# Side-chain swaps in a minibinder against a DUF721 protein

The target is a DUF721 domain-containing protein from the Patescibacteria group.

Target sequence: MSWTSISWVIPKKIKQFGIERLFQFSDLKNEWDAILAKTAGDKFKNKSKPINLKNEVLVVDCLNSVWANELRLREIRILEEIKNKNSQLKINKISFIS

Starting binder: SKLADIVQLAIAVIRYLRRKYGADDPKSRRVRRQLRRLIRRIRRNPDESLARRYKREIRRIIRQMGNPPMFEIVLRLLQ

Computed backbone of the complex, before any changes:
């Protein structure tokens, strides 16, 4: 029986950078509705949530396509506020999905 | 090594707490100091059989910050 050990030798320094990124993404998720309230208005509360950050693209799950379209119009303001609150996260685009 | 993972996690928590709460927050400063002392103890006598004990100690230390959302992530990483 051979060990499938390749997954067991994943480089450790990649884990450290991943840990810090997970912390920062968790902060962003908790701050999301506050960011939208400041940049777009209170009406956006509970209409969307960040679900992933991949290749500098923030993926935001929206309640429906109407809310997704409304948020797309405000993407630049939202990105500016994310940078102000979470300067360590590198995000250059938001993908609003529904 | 398990001890290397534990040290990397402790360092990541120290850096997060400093950024999140600032250098002078009393509770954050106490927790960061305890984590730094733990790292020194591990490095002075790197005994892999003590890894579970060090993981438990990190849990106790970070719980002093209350229940910030980040700690769910830390607790999963310590399993």
């Amino acid at each position: 029986m051979s060990w499938t050990s390749i997954s067991w030798v994943i480089p450790k320094k990649i884990k450290q950078f991943g840990i810090e990124r997970l912390f920062q993404f968790s902060d962003l998720k908790n701050e999301w509705d506050a960011i939208l309230a400041k940049t777009a208005g209170d009406k956006f509360k509970n209409k969307s949530k960040p679900i992933n950050l991949k290749n500098e693209v923030l993926v935001v799950d929206c309640l429906n396509s109407v809310w997704a379209n409304e948020l797309r119009l405000r993407e630049i303001r939202i990105l500016e506020e994310i940078k102000n609150k979470n300067s360590q996260l590198k995000i250059n685009k938001i993908s609003f999905i529904s | 090594s398990k001890l290397a993972d534990i040290v990397q996690l402790a360092i990541a928590v120290i850096r997060y707490l400093r950024r999140k709460y600032g250098a002078d927050d009393p509770k954050s400063r106490r927790v960061r100091r305890q984590l730094r002392r733990l790292i020194r103890r591990i490095r002075r006598n790197p005994d892999e059989s003590l890894a579970r004990r060090y993981k438990r100690e990190i849990r106790r230390i970070i719980r002093q910050m209350g229940n910030p959302p980040m700690f769910e992530i830390v607790l999963r990483l310590l399993q």

Every structure and outcome here is computed rather than measured, so each effect on binding is at best an informed guess.

## Round 1: Tyr16→Lys

Problem: Predict the outcome of the binder swap Tyr16→Lys on complex formation.

Solution: Complex formation is predicted to be disfavoured, so the starting design remains the reference, the best design so far. On binder helix 1, Tyr16 rests against target Phe23 and hydrogen-bonds to target Asp27. The lysine variant cannot be placed reliably, suggesting that a positive charge is no substitute for the ring.

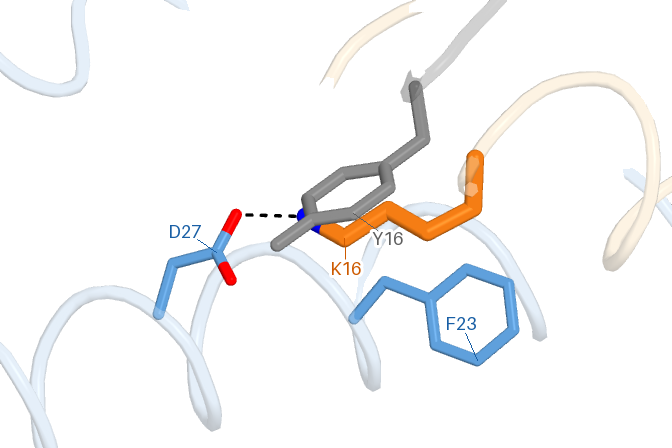
Tyr16→Lys near target Phe23 and Asp27, with the old side chain gray, the new one orange and target residues blue. Dashes in these pictures mark polar contacts in a single prediction; the description keeps to bonds found in a majority of the models.

## Round 2: Ala12→Arg

Problem: How would binding shift if the binder took on Ala12→Arg?

Solution: It would likely weaken. Ala12, on helix 1, sits against target Ile19, and arginine leaves the binding mode uncertain. A long, charged side chain probably fits this hydrophobic spot poorly.

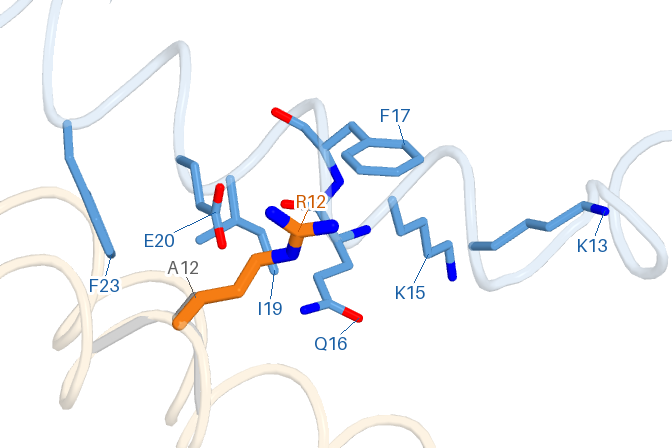
Ala12→Arg overlaid on the reference pose, near target Gln16, Ile19 and Glu20.

## Round 3: Tyr16→Val/Arg19→His

Problem: Rate Tyr16→Val/Arg19→His as a modification to binding.

Solution: Harmful, most likely. The swaps remove the tyrosine ring and the helix 1 arginine that meets target loop residue Gln88, and no dependable arrangement emerges. Round 1 makes the lost tyrosine a suspect, but neither swap is isolated.

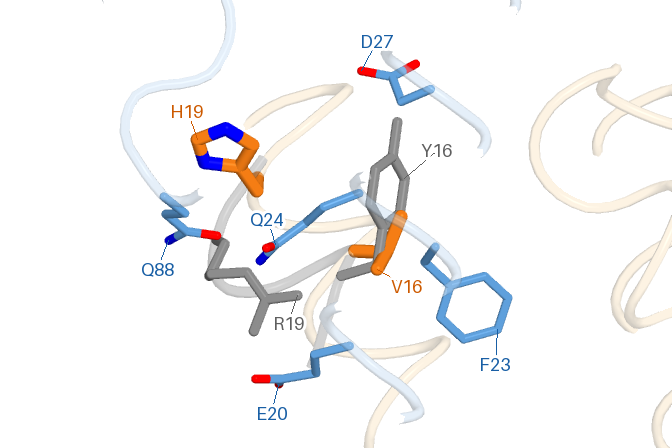
Tyr16→Val/Arg19→His with target Phe23, Asp27 and Gln88.

## Round 4: Ala12→Ile/Tyr16→Arg

Problem: Does the Ala12→Ile/Tyr16→Arg variant bind less or more avidly than the reference?

Solution: Less avidly, by prediction. Its placement is unresolved. Isoleucine may crowd target Ile19, or arginine may replace the ring poorly at target Phe23. The starting design is still the reference.

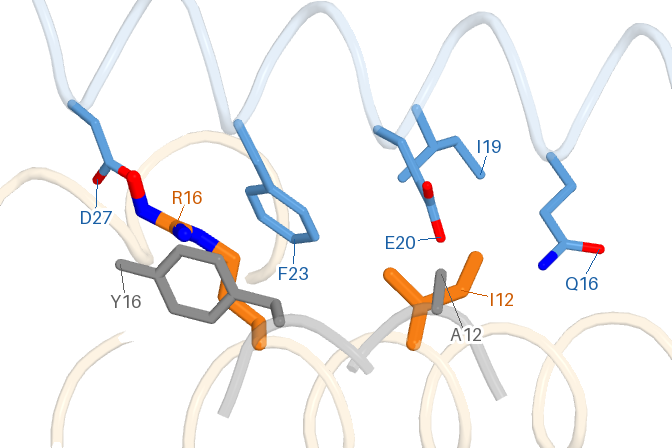
Ala12→Ile/Tyr16→Arg beside target Ile19, Phe23 and Asp27.

## Round 5: Arg19→Asn/Leu77→Val

Problem: Rate Arg19→Asn/Leu77→Val: helps, hurts, or neutral?

Solution: It is predicted to help, and both swaps enter the reference. Asn19 keeps the contact with target Gln88. On helix 4, Val77 meets target Trp8, whereas leucine meets target Ile19. Elsewhere, the backbone of binder Pro69 gains a hydrogen bond to target Ser26, and binder Lys20 loses its salt bridge to target Glu31. The shorter side chains may let the binder settle differently, though neither earns individual credit.

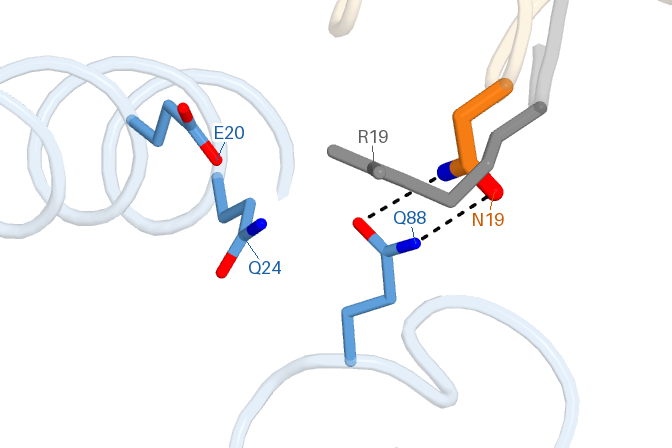
Arg19→Asn with target Glu20, Gln24 and Gln88.

## Round 6: Gln8→Ile

Problem: Predict the outcome of Gln8→Ile on complex formation.

Solution: Complex formation is predicted to be strongly favoured, making this the new reference. Gln8, on helix 1, hydrogen-bonds to the backbone of target Lys12. Isoleucine instead nestles among target Lys12, Lys15 and Gln16, while binder Val77 gains contact with target Ile19. Lysine and glutamine have polar tips but hydrocarbon stems, which probably offer isoleucine a hydrophobic seat worth more than the hydrogen bond.

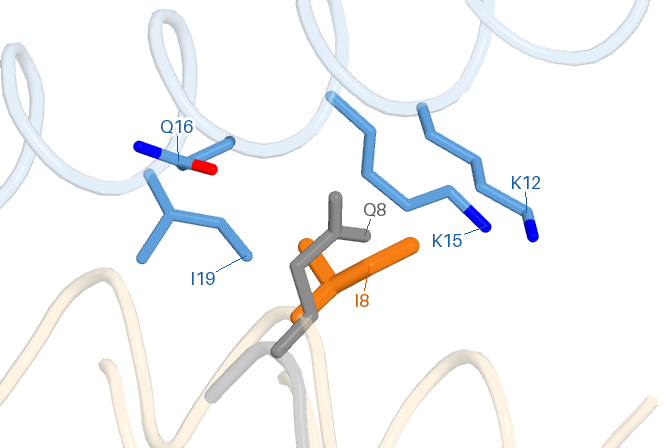
Gln8→Ile among target Lys12, Lys15, Gln16 and Ile19.

## Round 7: Ile11→Tyr/Ile73→Trp

Problem: How would binding shift with Ile11→Tyr/Ile73→Trp?

Solution: It would likely weaken greatly. Position 11, on helix 1, trades target Gln16 for Lys12. Position 73, on helix 4, keeps target Leu22 and Phe23 and adds Ile19, with which binder Val77 loses contact. The bulky rings may disturb the fit, and either could be responsible.

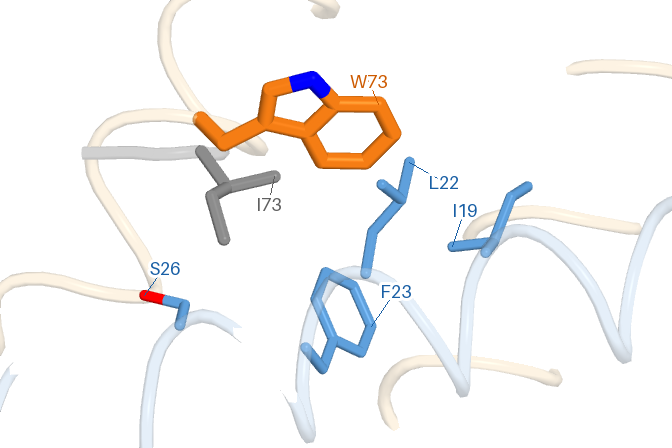
Ile73→Trp beside target Ile19, Leu22 and Phe23.

## Round 8: Ile8→Leu/Arg15→Asn

Problem: Rate Ile8→Leu/Arg15→Asn as a modification to binding.

Solution: Harmful, most likely. Leu8 retains target Lys12 and Lys15 but misses Gln16. Further along helix 1, Asn15 offers target Glu20 a hydrogen bond in place of arginine's salt bridge. Reduced packing, lost charge pairing or both could explain the decline.

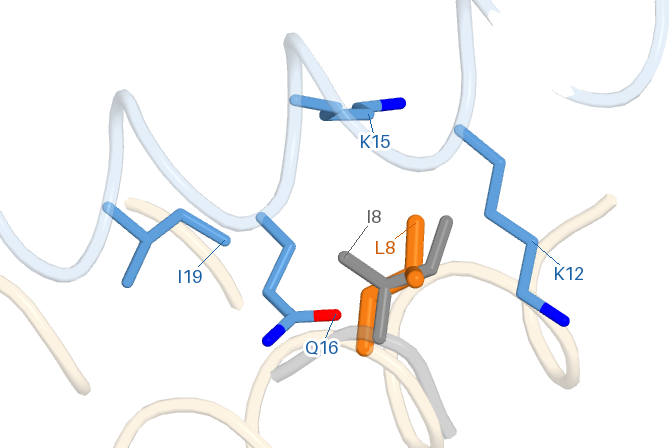
Ile8→Leu with target Lys12, Lys15 and Gln16.

## Round 9: Pro69→Gly

Problem: Would you say the Pro69→Gly variant binds less or more avidly than the reference?

Solution: More avidly, as modelled, and the swap is carried forward. Pro69, on helix 4, lies against target Ser26 and Asn30, with a backbone hydrogen bond to that serine. Glycine only grazes the serine, so the contacts do not explain the gain.

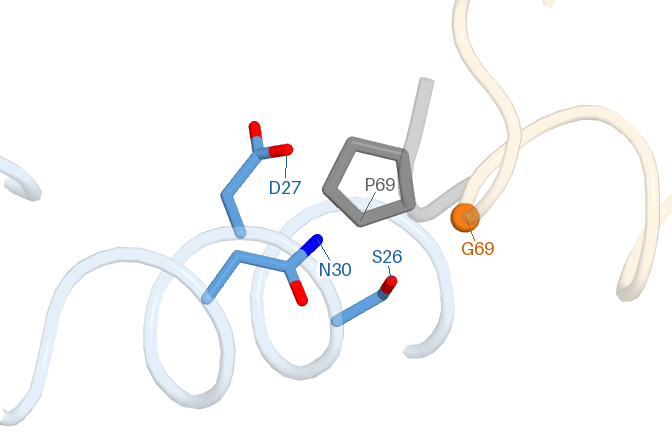
Pro69→Gly near target Ser26, Asp27 and Asn30.

## Round 10: Ile73→Leu

Problem: Rate Ile73→Leu: helps, hurts, or neutral?

Solution: It is expected to hurt. Both isomers touch target Leu22 and Phe23, so their partners give no explanation. Isoleucine's branching near the backbone may simply match this surface better.

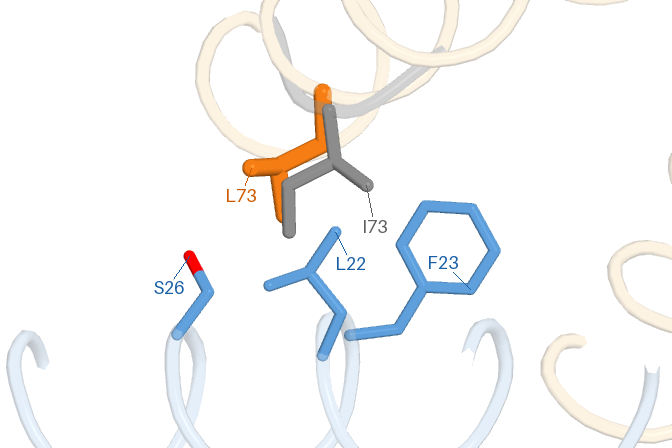
Ile73→Leu beside target Leu22, Phe23 and Ser26.

## Round 11: Asp5→Glu/Met70→Ser

Problem: Predict the outcome of Asp5→Glu/Met70→Ser on complex formation.

Solution: Complex formation is predicted to be strongly disfavoured. In the reference, Asp5 on helix 1 forms a salt bridge with target Lys15, and Met70 on helix 4 leans on target Phe23. The variant finds no convincing position. Since glutamate keeps the charge, losing hydrophobic methionine seems the likelier cause, though that is untested.

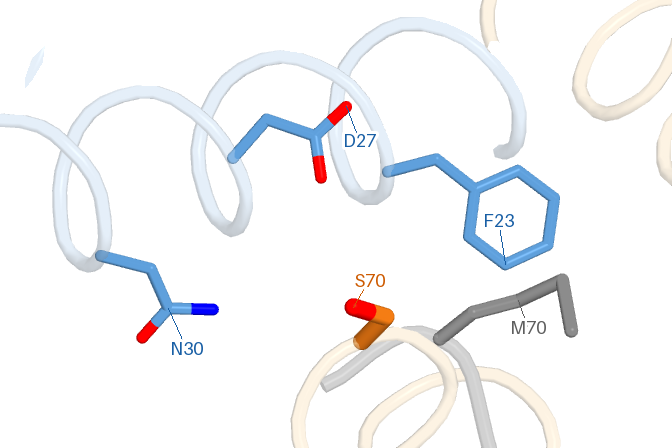
Met70→Ser overlaid on the reference pose, near target Phe23, Asp27 and Asn30.

## Round 12: Ile73→Tyr

Problem: How would binding shift if the binder took on Ile73→Tyr?

Solution: It would likely weaken sharply. Tyrosine keeps target Leu22 and Phe23 and also reaches Ser26, so having more partners need not mean a better fit. Its large, polar-tipped ring probably sits awkwardly where isoleucine fits.

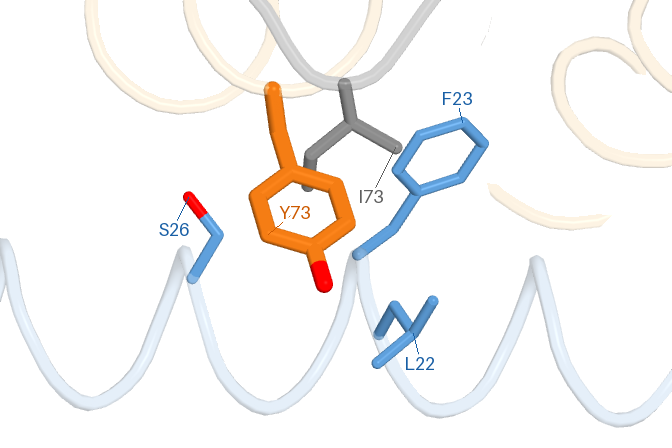
Ile73→Tyr with target Leu22, Phe23 and Ser26.

## Round 13: Arg15→Pro

Problem: Rate Arg15→Pro as a modification to binding.

Solution: Most likely harmful. The salt bridge to target Glu20 gives way to a glancing contact. Proline also lacks a backbone amide hydrogen and may strain helix 1, so charge need not be the only cause.

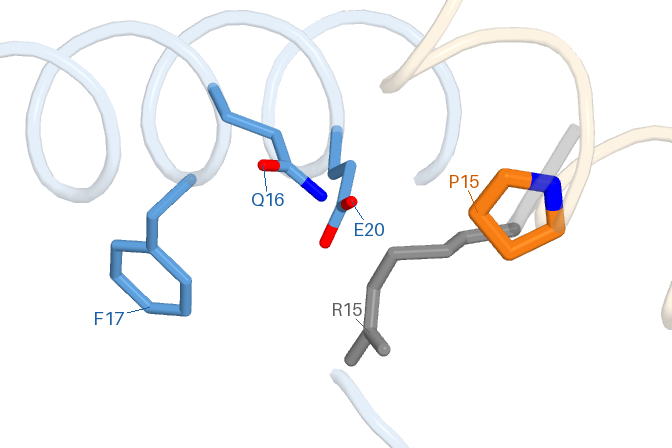
Arg15→Pro near target Gln16, Phe17 and Glu20.

## Round 14: Val13→Ser/Leu75→Asp

Problem: Does the Val13→Ser/Leu75→Asp variant bind less or more avidly than the reference?

Solution: About equally avidly, by prediction, so the reference stands. On helix 1, Ser13 touches target Phe23 as valine does. Position 75, on helix 4, has no lasting target contact with either side chain, which may explain why it accepts a charge.

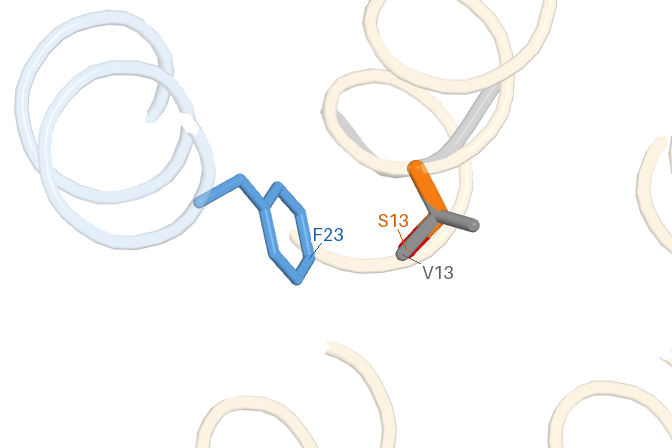
Val13→Ser beside target Phe23.

## Round 15: Val13→Phe

Problem: Rate Val13→Phe: helps, hurts, or neutral?

Solution: It is computed to be roughly neutral and is not kept. Phe13 still meets target Phe23, which gains binder Leu9 as a neighbour but loses binder Val74. Target Glu20 picks up contact with binder Ala12 and a hydrogen bond from binder Asn19. The gains and the loss may offset each other.

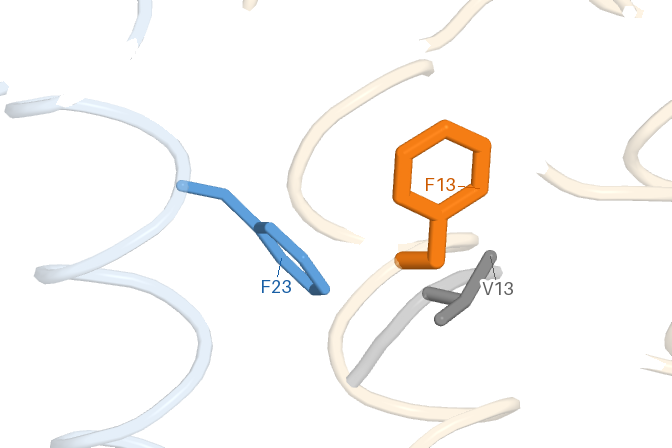
Val13→Phe beside target Phe23.

## Round 16: Arg15→Ile/Met70→Trp

Problem: Predict the outcome of Arg15→Ile/Met70→Trp on complex formation.

Solution: Complex formation is predicted to be heavily disfavoured. Ile15 gives up the salt bridge to target Glu20 and makes no consistent contact. Trp70 stays against target Phe23 and adds a hydrogen bond to target Asp27. The lost charge pair, tryptophan's bulk or both may outweigh that addition.

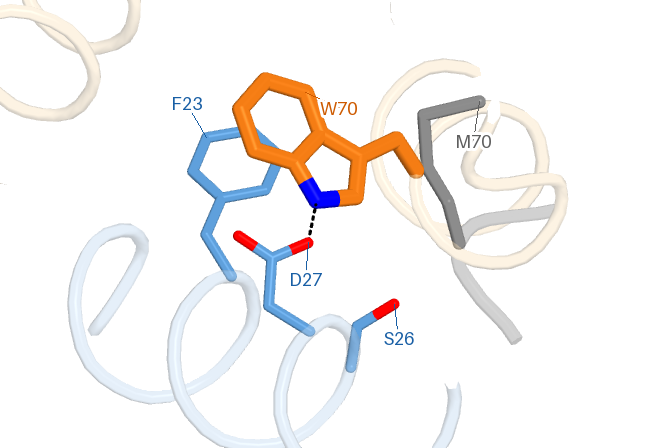
Met70→Trp with target Phe23, Ser26 and Asp27.

## What this target wants

The best design carries Gln8→Ile/Arg19→Asn/Pro69→Gly/Leu77→Val. It has a confidently modelled interface and is predicted to bind far better than the start.

Final binder: SKLADIVILAIAVIRYLRNKYGADDPKSRRVRRQLRRLIRRIRRNPDESLARRYKREIRRIIRQMGNPGMFEIVLRVLQ

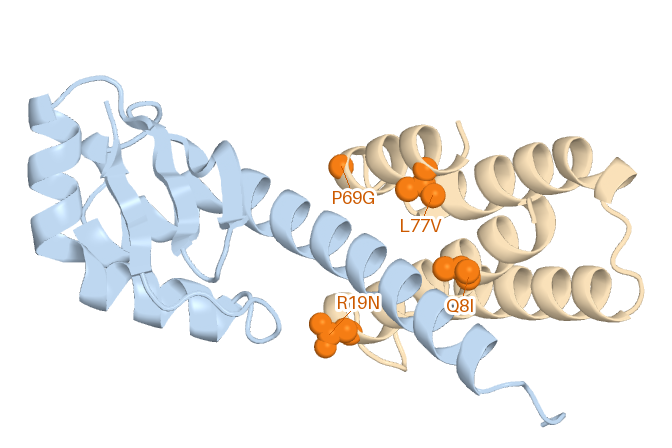
The final complex, with the target pale blue, the binder pale orange and side chains that differ from the start as orange spheres.

The predictions favour hydrophobic cover for the target's helical Ile19, Leu22 and Phe23. Binder Leu9, Ala12 and Val77 meet target Ile19, while binder Tyr16, Met70, Ile73 and Val74 surround target Phe23, with Ile73 also reaching target Leu22. The clearest single gain comes from isoleucine at binder position 8, against target Lys12, Lys15 and Gln16.

Around this core, the favoured design pairs binder Asp5 with target Lys15, binder Arg15 with target Glu20, and binder Tyr16 and Lys20 with target Asp27. The predictions also prefer binder Gly69, and Asn19 together with Val77, while position 13 tolerates both small and aromatic side chains.

They argue against replacing binder Tyr16, Arg15 or Met70, enlarging Ala12, or exchanging Ile73 for leucine or an aromatic residue, although the evidence for Met70 comes only from paired swaps.